Fitting a Nanobody to a Gene Transfer Agent Family Protein

A backbone needs hydrogen-bond partners, whereas nonpolar side chains need shelter from water. The site on this target, a gene transfer agent family protein from Alphaproteobacteria, posed both problems, with an N-terminal strand lying beside a largely nonpolar helical surface.

Target sequence: MISVTGFFGDQERAFTLTDDMLLELEAKTGAGVGTIFQRLTAQAFGLADLVEVIRLGLIGGGCNPQEAERLVNAYARNRPISEILPLATTILAARWLGTEEVQHAD

Starting nanobody: QVQLVETGGGLVQPGGSLKLSCAASGSDFSEIFQGWYRQAPGKQRELVATMFDGNYIISEDSVKGRFTISRDNAKNTVYLQMNSLKPEDTAVYYCNAFDLNFWFPKYWGQGTQVTVSS

Predicted structure:
């Protein structure tokens, strides 16, 4: 299993965008994950893109939904975008970085 | 063009440690993930650990707590500190660079052999 780890707020935390979390991300932002990723890389993201990636990453990493909401309210919302953009980018990009490519055999 | 140079592989006993280094050079990327994959004989190349900046790490669960990735941003160099090595960690370790602006091209080093054997 591939996951993202790092210090967020007051302790080391885990983030994983499971397929269920990705589907919820798509529903909440109104865009497919490919479009969301393009927004992040092109500096065209909305605040909801960043905050929802982090929140849903926390839930997928094992945090209960109420605690995930508390954590983003405390440590993501109303913070400089430069502080949360790297985290959101890393969480989303992890779904691109799995087992790689040597396998073209079909 | 990005060029990747790996160093630090070798033979080590179980429980031992190694530190791998990967220096990236070139000017084609504005934002990159740099990291490590490994390939054991007869297996697909799998992600070990990678990072975009110094604060957050993407890694495989089987190495968490034993392997630590770090980055020297001034040198565009990532390191993989491998502790508590096990025979199943035996593989060729490849450095990788993934530019966020290029969804499919990836850059690879030539690999460095890590062998964990008594």
């Amino acid at each position: 299993m591939i996951s993202v780890t790092g210090f967020f707020g007051d302790q080391e935390r885990a983030f994983t965008l499971t397929d269920d979390m990705l589907l919820e991300l798509e529903a909440k932002t109104g865009a497919g994950v490919g479009t969301i990723f393009q927004r992040l890389t092109a500096q065209a993201f909305g605040l909801a893109d960043l905050v929802e990636v982090i929140r849903l990453g926390l839930i997928g990493g094992g945090c209960n939904p109420q605690e995930a909401e508390r954590l983003v309210n405390a440590y993501a919302r109303n913070r400089p975008i430069s502080e949360i953009l790297p985290l959101a980018t890393t969480i989303l990009a992890a779904r691109w970085l799995g087992t790689e490519e040597v396998q073209h055999a079909d | 063009q990005v060029q990747l140079v790996e160093t630090g592989g070798g033979l080590v006993q179980p429980g031992g440690s190694l530190k791998l280094s990967c220096a990236a050079s070139g000017s084609d990327f504005s934002e990159i993930f740099q990291g490590w994959y490994r390939q054991a004989p007869g297996k697909q190349r799998e992600l070990v650990a990678t990072m975009f900046d110094g604060n957050y790490i993407i890694s495989e669960d089987s190495v968490k707590g034993r392997f630590t990735i770090s980055r020297d941003n001034a040198k565009n160099t990532v390191y993989l500190q491998m502790n508590s090595l096990k025979p199943e960690d035996t593989a060729v370790y490849y450095c990788n660079a993934f530019d966020l602006n290029f969804w499919f091209p990836k850059y690879w080093g030539q690999g460095t052999q890590v062998t964990v054997s008594s």

The structures were computed rather than measured, and every verdict on binding is a prediction from a modeled interface. Numbering is sequential along each chain, not by an antibody scheme, and residues belong to the binder unless assigned to the target. Each mutant was built on and compared with the template, the best design up to that point.

Mutant 1. With W to I at position 103, the binder was predicted to hold the target more firmly. In CDR3, W103 had rested against target F37, Q38 and W96, whereas I103 only grazed target W96. The lost contacts did not explain the gain, although the bulky indole may have constrained the loop. This mutant became the template.

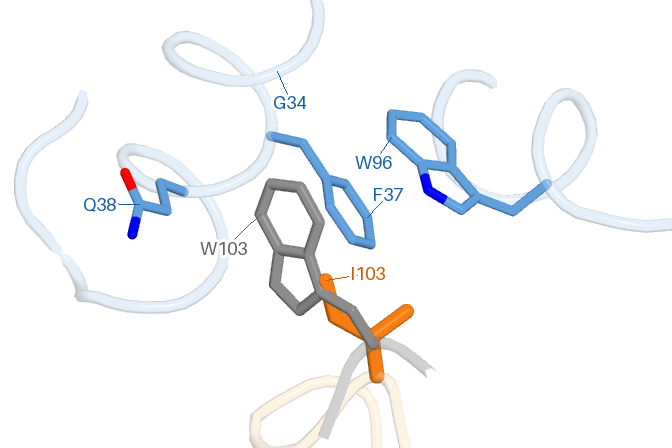
W to I at position 103 near target F37, Q38 and W96, with the old side chain gray, the new one orange and target residues blue. Throughout, dashed lines are the polar contacts of just the one model drawn; the description keeps to bonds found in a majority of the models.

Mutant 2. In the presence of I to W at position 58, predicted binding appeared greatly diminished. I58, in CDR2, had nestled against target T90, A94 and L97, and the mutant could not be placed reliably. The space probably could not accommodate an indole. The template was retained.

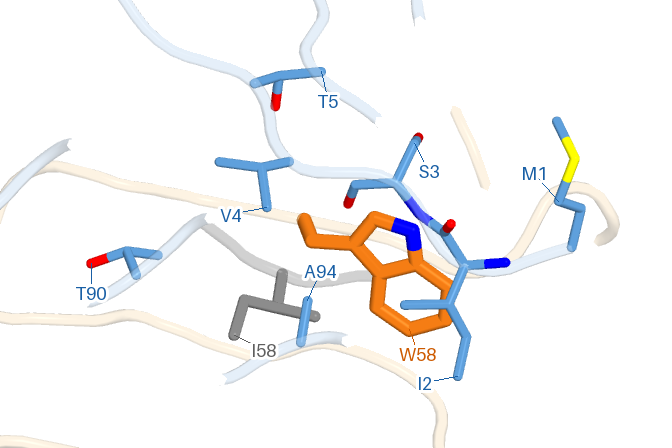
I to W at position 58, overlaid on the template's pose, near target I2, T90 and A94.

Mutant 3. Introducing I to L at position 57 and S to G at position 59 gave much looser predicted binding. These CDR2 residues had paired, backbone to backbone, with target T5 and S3, respectively. No dependable arrangement emerged, and the pair was discarded. Glycine's flexibility may have unsettled the strand, but neither mutation was tested alone.

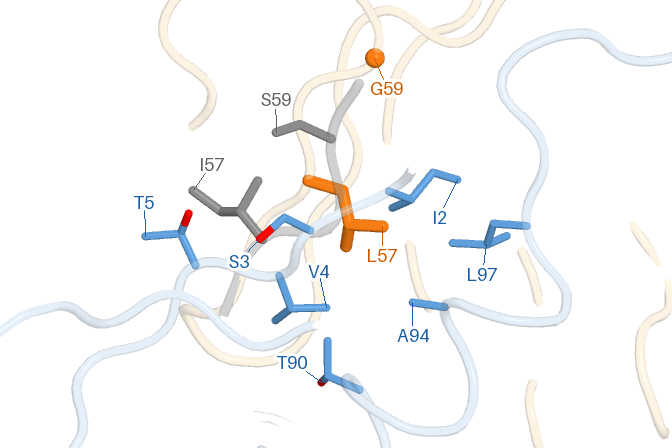
I to L at position 57 and S to G at position 59, near target S3, V4 and T5.

Mutant 4. With F to Y at position 52 and N to W at position 55, the modeled binder held the target far less firmly. Both CDR2 positions had made only glancing contact. Y52 now leaned on target P86, and W55 spread across the target's strand and helix, including F7, F8 and L87. However, the binder shifted, and Y56 lost its hydrogen bond to the backbone of target F7. The added bulk apparently displaced existing interactions, and neither mutation was kept.

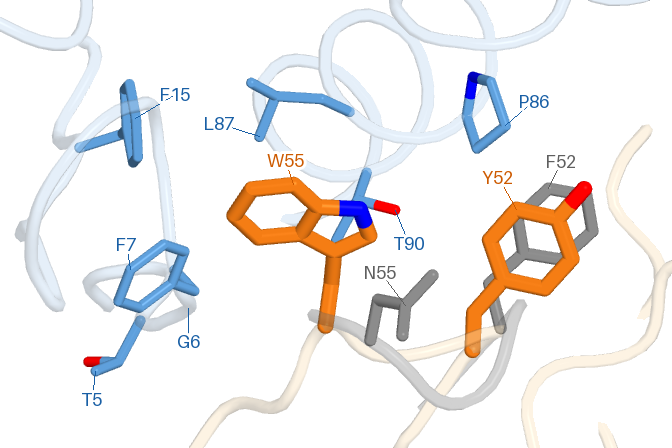
F to Y at position 52 and N to W at position 55, near target F7, P86 and L87.

Mutant 5. In the presence of Y to G at position 56 and S to T at position 59, computed binding appeared sharply diminished. Besides its hydrogen bond, Y56 had lain against target G6, L87 and T90, bridging strand and helix. The mutant had no reliable placement and was rejected. Removing that bridge was a plausible cause, although T59 could also have disturbed pairing with target S3.

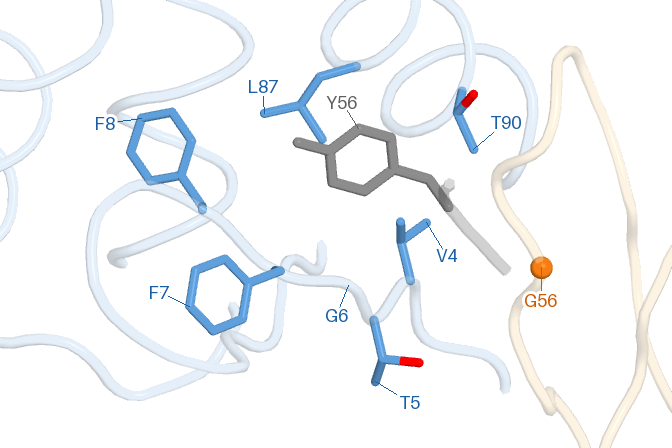
Y to G at position 56, overlaid on the template's pose, near target G6, F7 and L87.

Mutant 6. Introducing Y to F at position 56 and I to L at position 58 gave far looser predicted binding. Modest as they seemed, these mutations removed a hydrogen-bonding hydroxyl and moved the branch of a side chain facing target T90 and A94. Either could have accounted for the uncertain placement that resulted. The template stood.

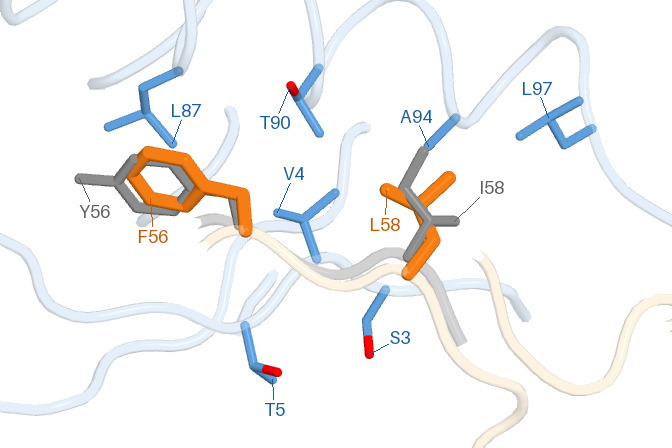
Y to F at position 56 and I to L at position 58, near target L87, T90 and A94.

Mutant 7. With L to Q at position 100, the binder was expected to hold the target less firmly. This CDR3 leucine had packed against target F37, but glutamine found no lasting partner. F33 also lost contact with target T90, and F98 with target L97. A polar amide seemed poorly suited to the aromatic surface, so leucine stayed.

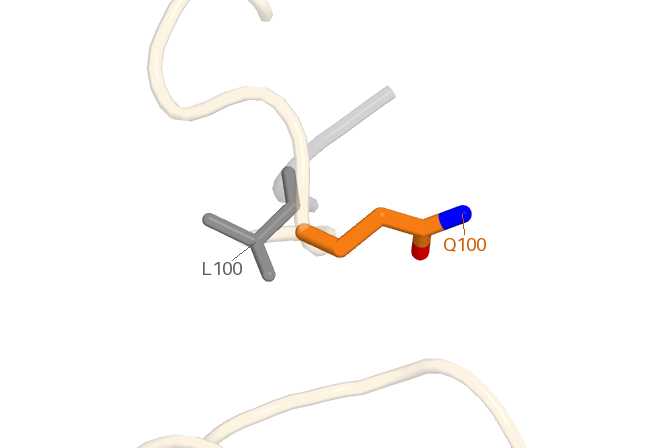
L to Q at position 100, with the template overlaid on the mutant's pose and no target residue near enough to draw.

Mutant 8. In the presence of Y to G at position 56 and L to I at position 100, predicted binding appeared greatly diminished. As in mutant 5, no trustworthy arrangement was found. The shared glycine cast suspicion on the loss of the Y56 side chain and left the fit of I100 against target F37 unresolved. Both were dropped.

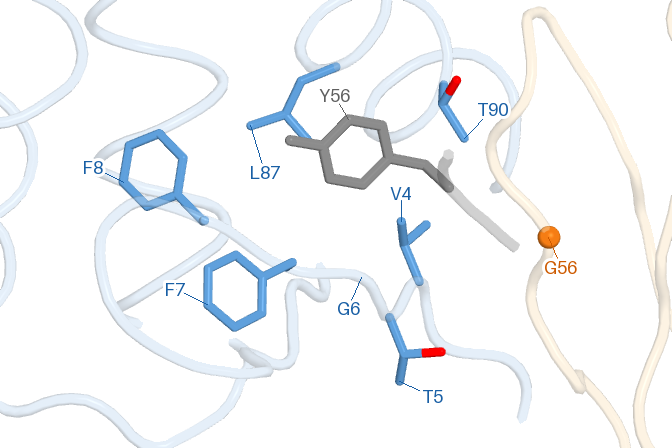
Y to G at position 56, overlaid on the template's pose, near target F7, L87 and T90.

Mutant 9. Introducing D to S at position 53 left predicted binding about steady. The CDR2 aspartate had merely brushed target P86, and serine made no persistent contact. The charge here seemed to matter little, and the template was unchanged.

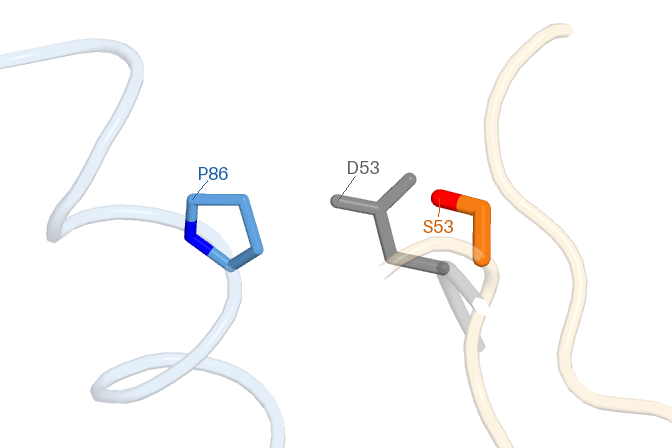
D to S at position 53, near target P86.

Mutant 10. With S to R at position 59, the modeled binder held the target less firmly. The backbone bond to target S3 disappeared, and R59 only skimmed target M1. Y56 also lost its hold on target G6, F7 and L87, although N55 gained helical contacts. The long, charged side chain probably disrupted the strand's alignment, and it was rejected.

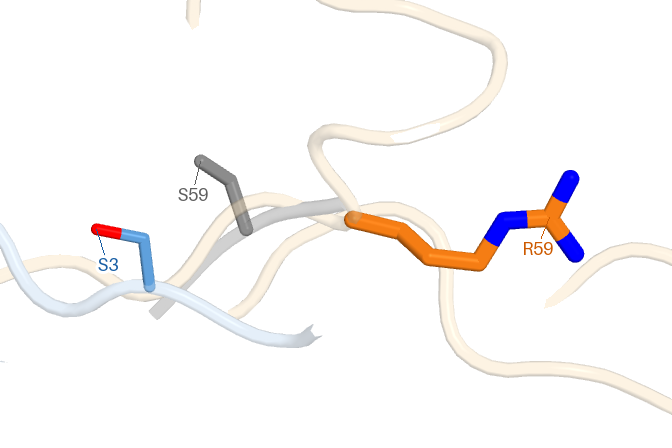
S to R at position 59, near target S3.

Mutant 11. In the presence of Y to I at position 56 and I to V at position 58, computed binding appeared essentially unaffected. The strand pairing slipped by one residue: I56 and V58 took over the backbone bonds to target T5 and S3 from I57 and S59. New contacts from N55 and I57 to target T90 may have offset the lost packing. The template was retained.

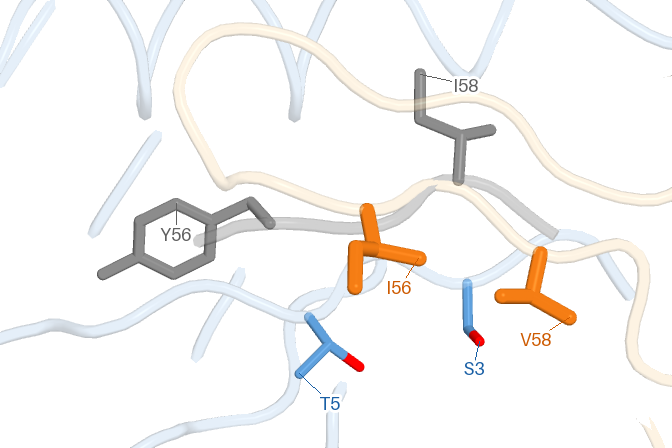
Y to I at position 56 and I to V at position 58, near target S3 and T5, with the template overlaid on the mutant's pose.

Mutant 12. Introducing S to L at position 59 gave looser predicted binding. The backbone bond to target S3 survived, but framework K64 lost its hydrogen bond to that residue, and E60 no longer packed against target M1. As with arginine, a larger side chain seemed to disturb its neighbors. Serine stayed.

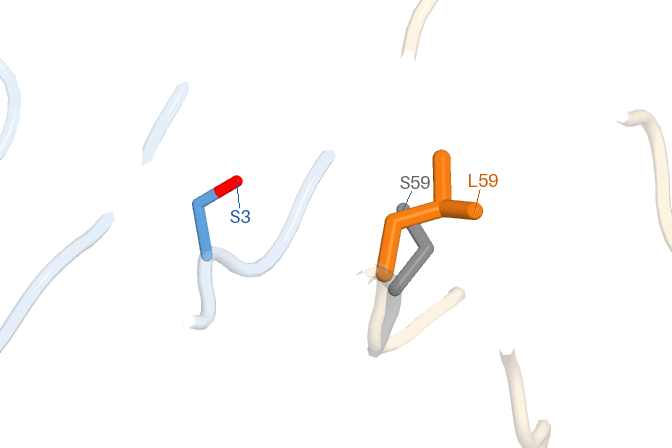
S to L at position 59, near target S3.

Mutant 13. With Y to H at position 56 and F to I at position 98, the binder was predicted to hold the target about as firmly. H56, also a polar aromatic, preserved the bond to target F7 and the packing against target G6 and L87, though not T90. In CDR3, I98 reached target L97 only lightly, L100 left target F37, and K106 lost its salt bridge to target E100. The pair was tolerated but not adopted.

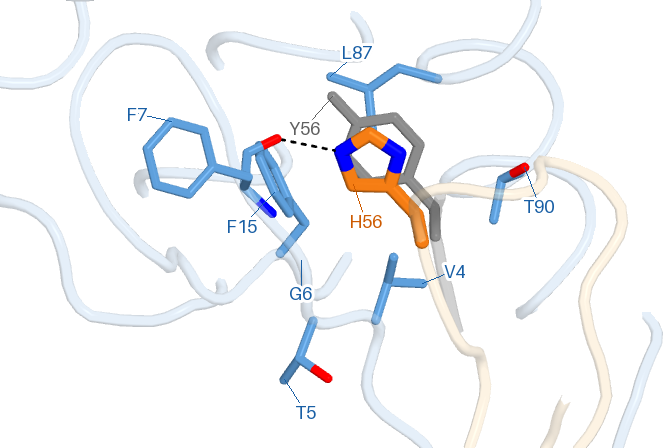
Y to H at position 56, near target G6, F7 and L87.

Mutant 14. In the presence of F to L at position 52 and K to H at position 106, predicted binding appeared enhanced. Light contact at position 52 moved from target P86 and T90 to target T89, T90 and A93. H106 gave up the lysine's salt bridge and only grazed target L97 and E100. These contacts did not explain the gain, which could not be assigned to either mutation. Both entered the template.

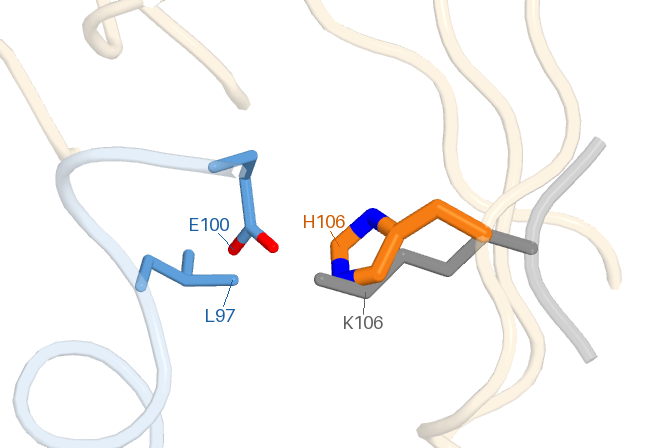
K to H at position 106, near target L97 and E100.

Mutant 15. Introducing N to E at position 101 left predicted binding about steady. This CDR3 asparagine had scarcely reached target T41, and glutamate made no consistent contact, presumably remaining in water. It was not carried forward.

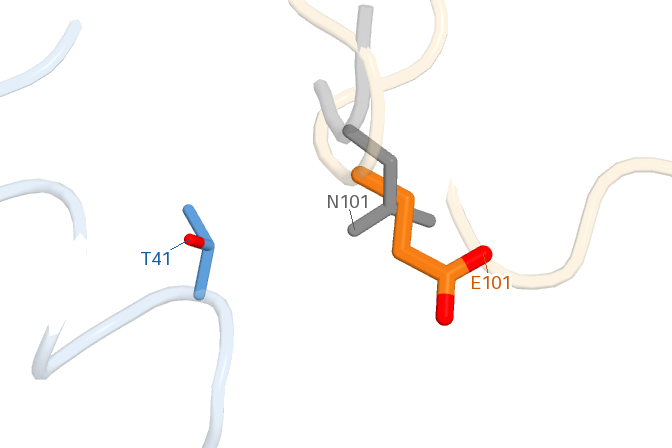
N to E at position 101, near target T41.

Mutant 16. With Y to I at position 56, the modeled binder held the target less firmly. I56 packed against target P86, L87 and T90 but lost target G6 and the bond to target F7. Without the accompanying valine and shifted pairing of mutant 11, nothing seemed to make up for the lost link to the strand. Tyrosine stayed.

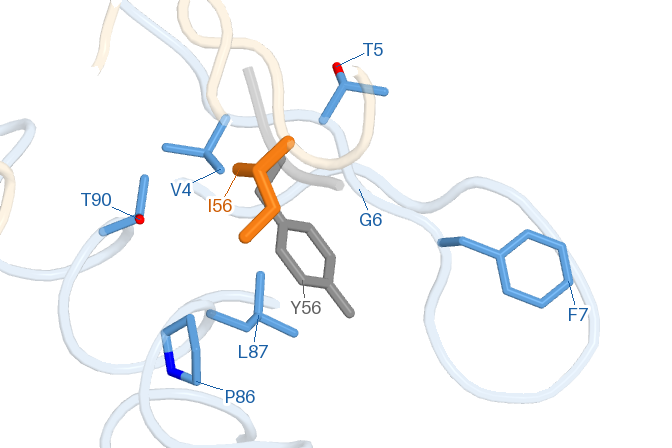
Y to I at position 56, near target F7, P86, L87 and T90.

Mutant 17. In the presence of I to P at position 103, predicted binding appeared greatly enhanced. I103 had grazed target W96, and proline made no lasting contact at all. Elsewhere, F98 gained packing against target W96, L52 against target T89, and I58 against target I2 in place of L97. Proline restricts the backbone and may have shaped CDR3 so that other residues fitted better. It was kept.

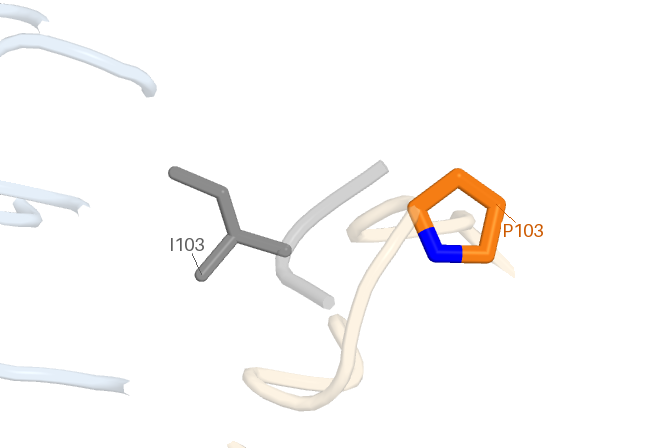
I to P at position 103, with the template overlaid on the mutant's pose and no target residue near enough to draw.

Mutant 17 was the best design overall, carrying L52, P103 and H106. Its interface was modeled with confidence, and its predicted binding far exceeded that of the starting nanobody.

Final nanobody: QVQLVETGGGLVQPGGSLKLSCAASGSDFSEIFQGWYRQAPGKQRELVATMLDGNYIISEDSVKGRFTISRDNAKNTVYLQMNSLKPEDTAVYYCNAFDLNFPFPHYWGQGTQVTVSS

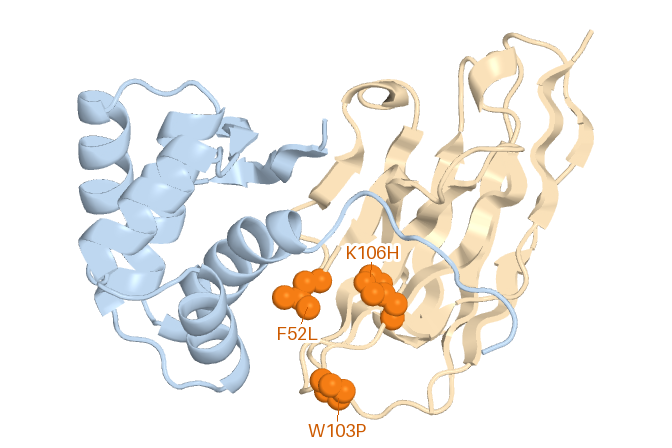
The final complex, with the target pale blue, the binder pale orange and the mutated side chains as orange spheres.

Against this target, the predictions favored backbone pairing from binder positions 57 and 59 to target T5 and S3, supported by D61 and K64, with a small serine at 59. They favored a hydrogen-bonding aromatic at 56 to link target F7 with L87, and a compact, β-branched side chain at 58. Nonpolar F98, L100 and F104 covered the patch around target F37, while position 103 did best as a proline that apparently served the shape of the loop. Leucine at 52 and histidine at 106 were favored as a pair, and positions 53 and 101 tolerated a change of charge. The predictions argued against tryptophan at 58 or 103, large side chains at 59, glutamine at 100, added bulk at 52 and 55 together, and, less certainly, glycine within the pairing strand.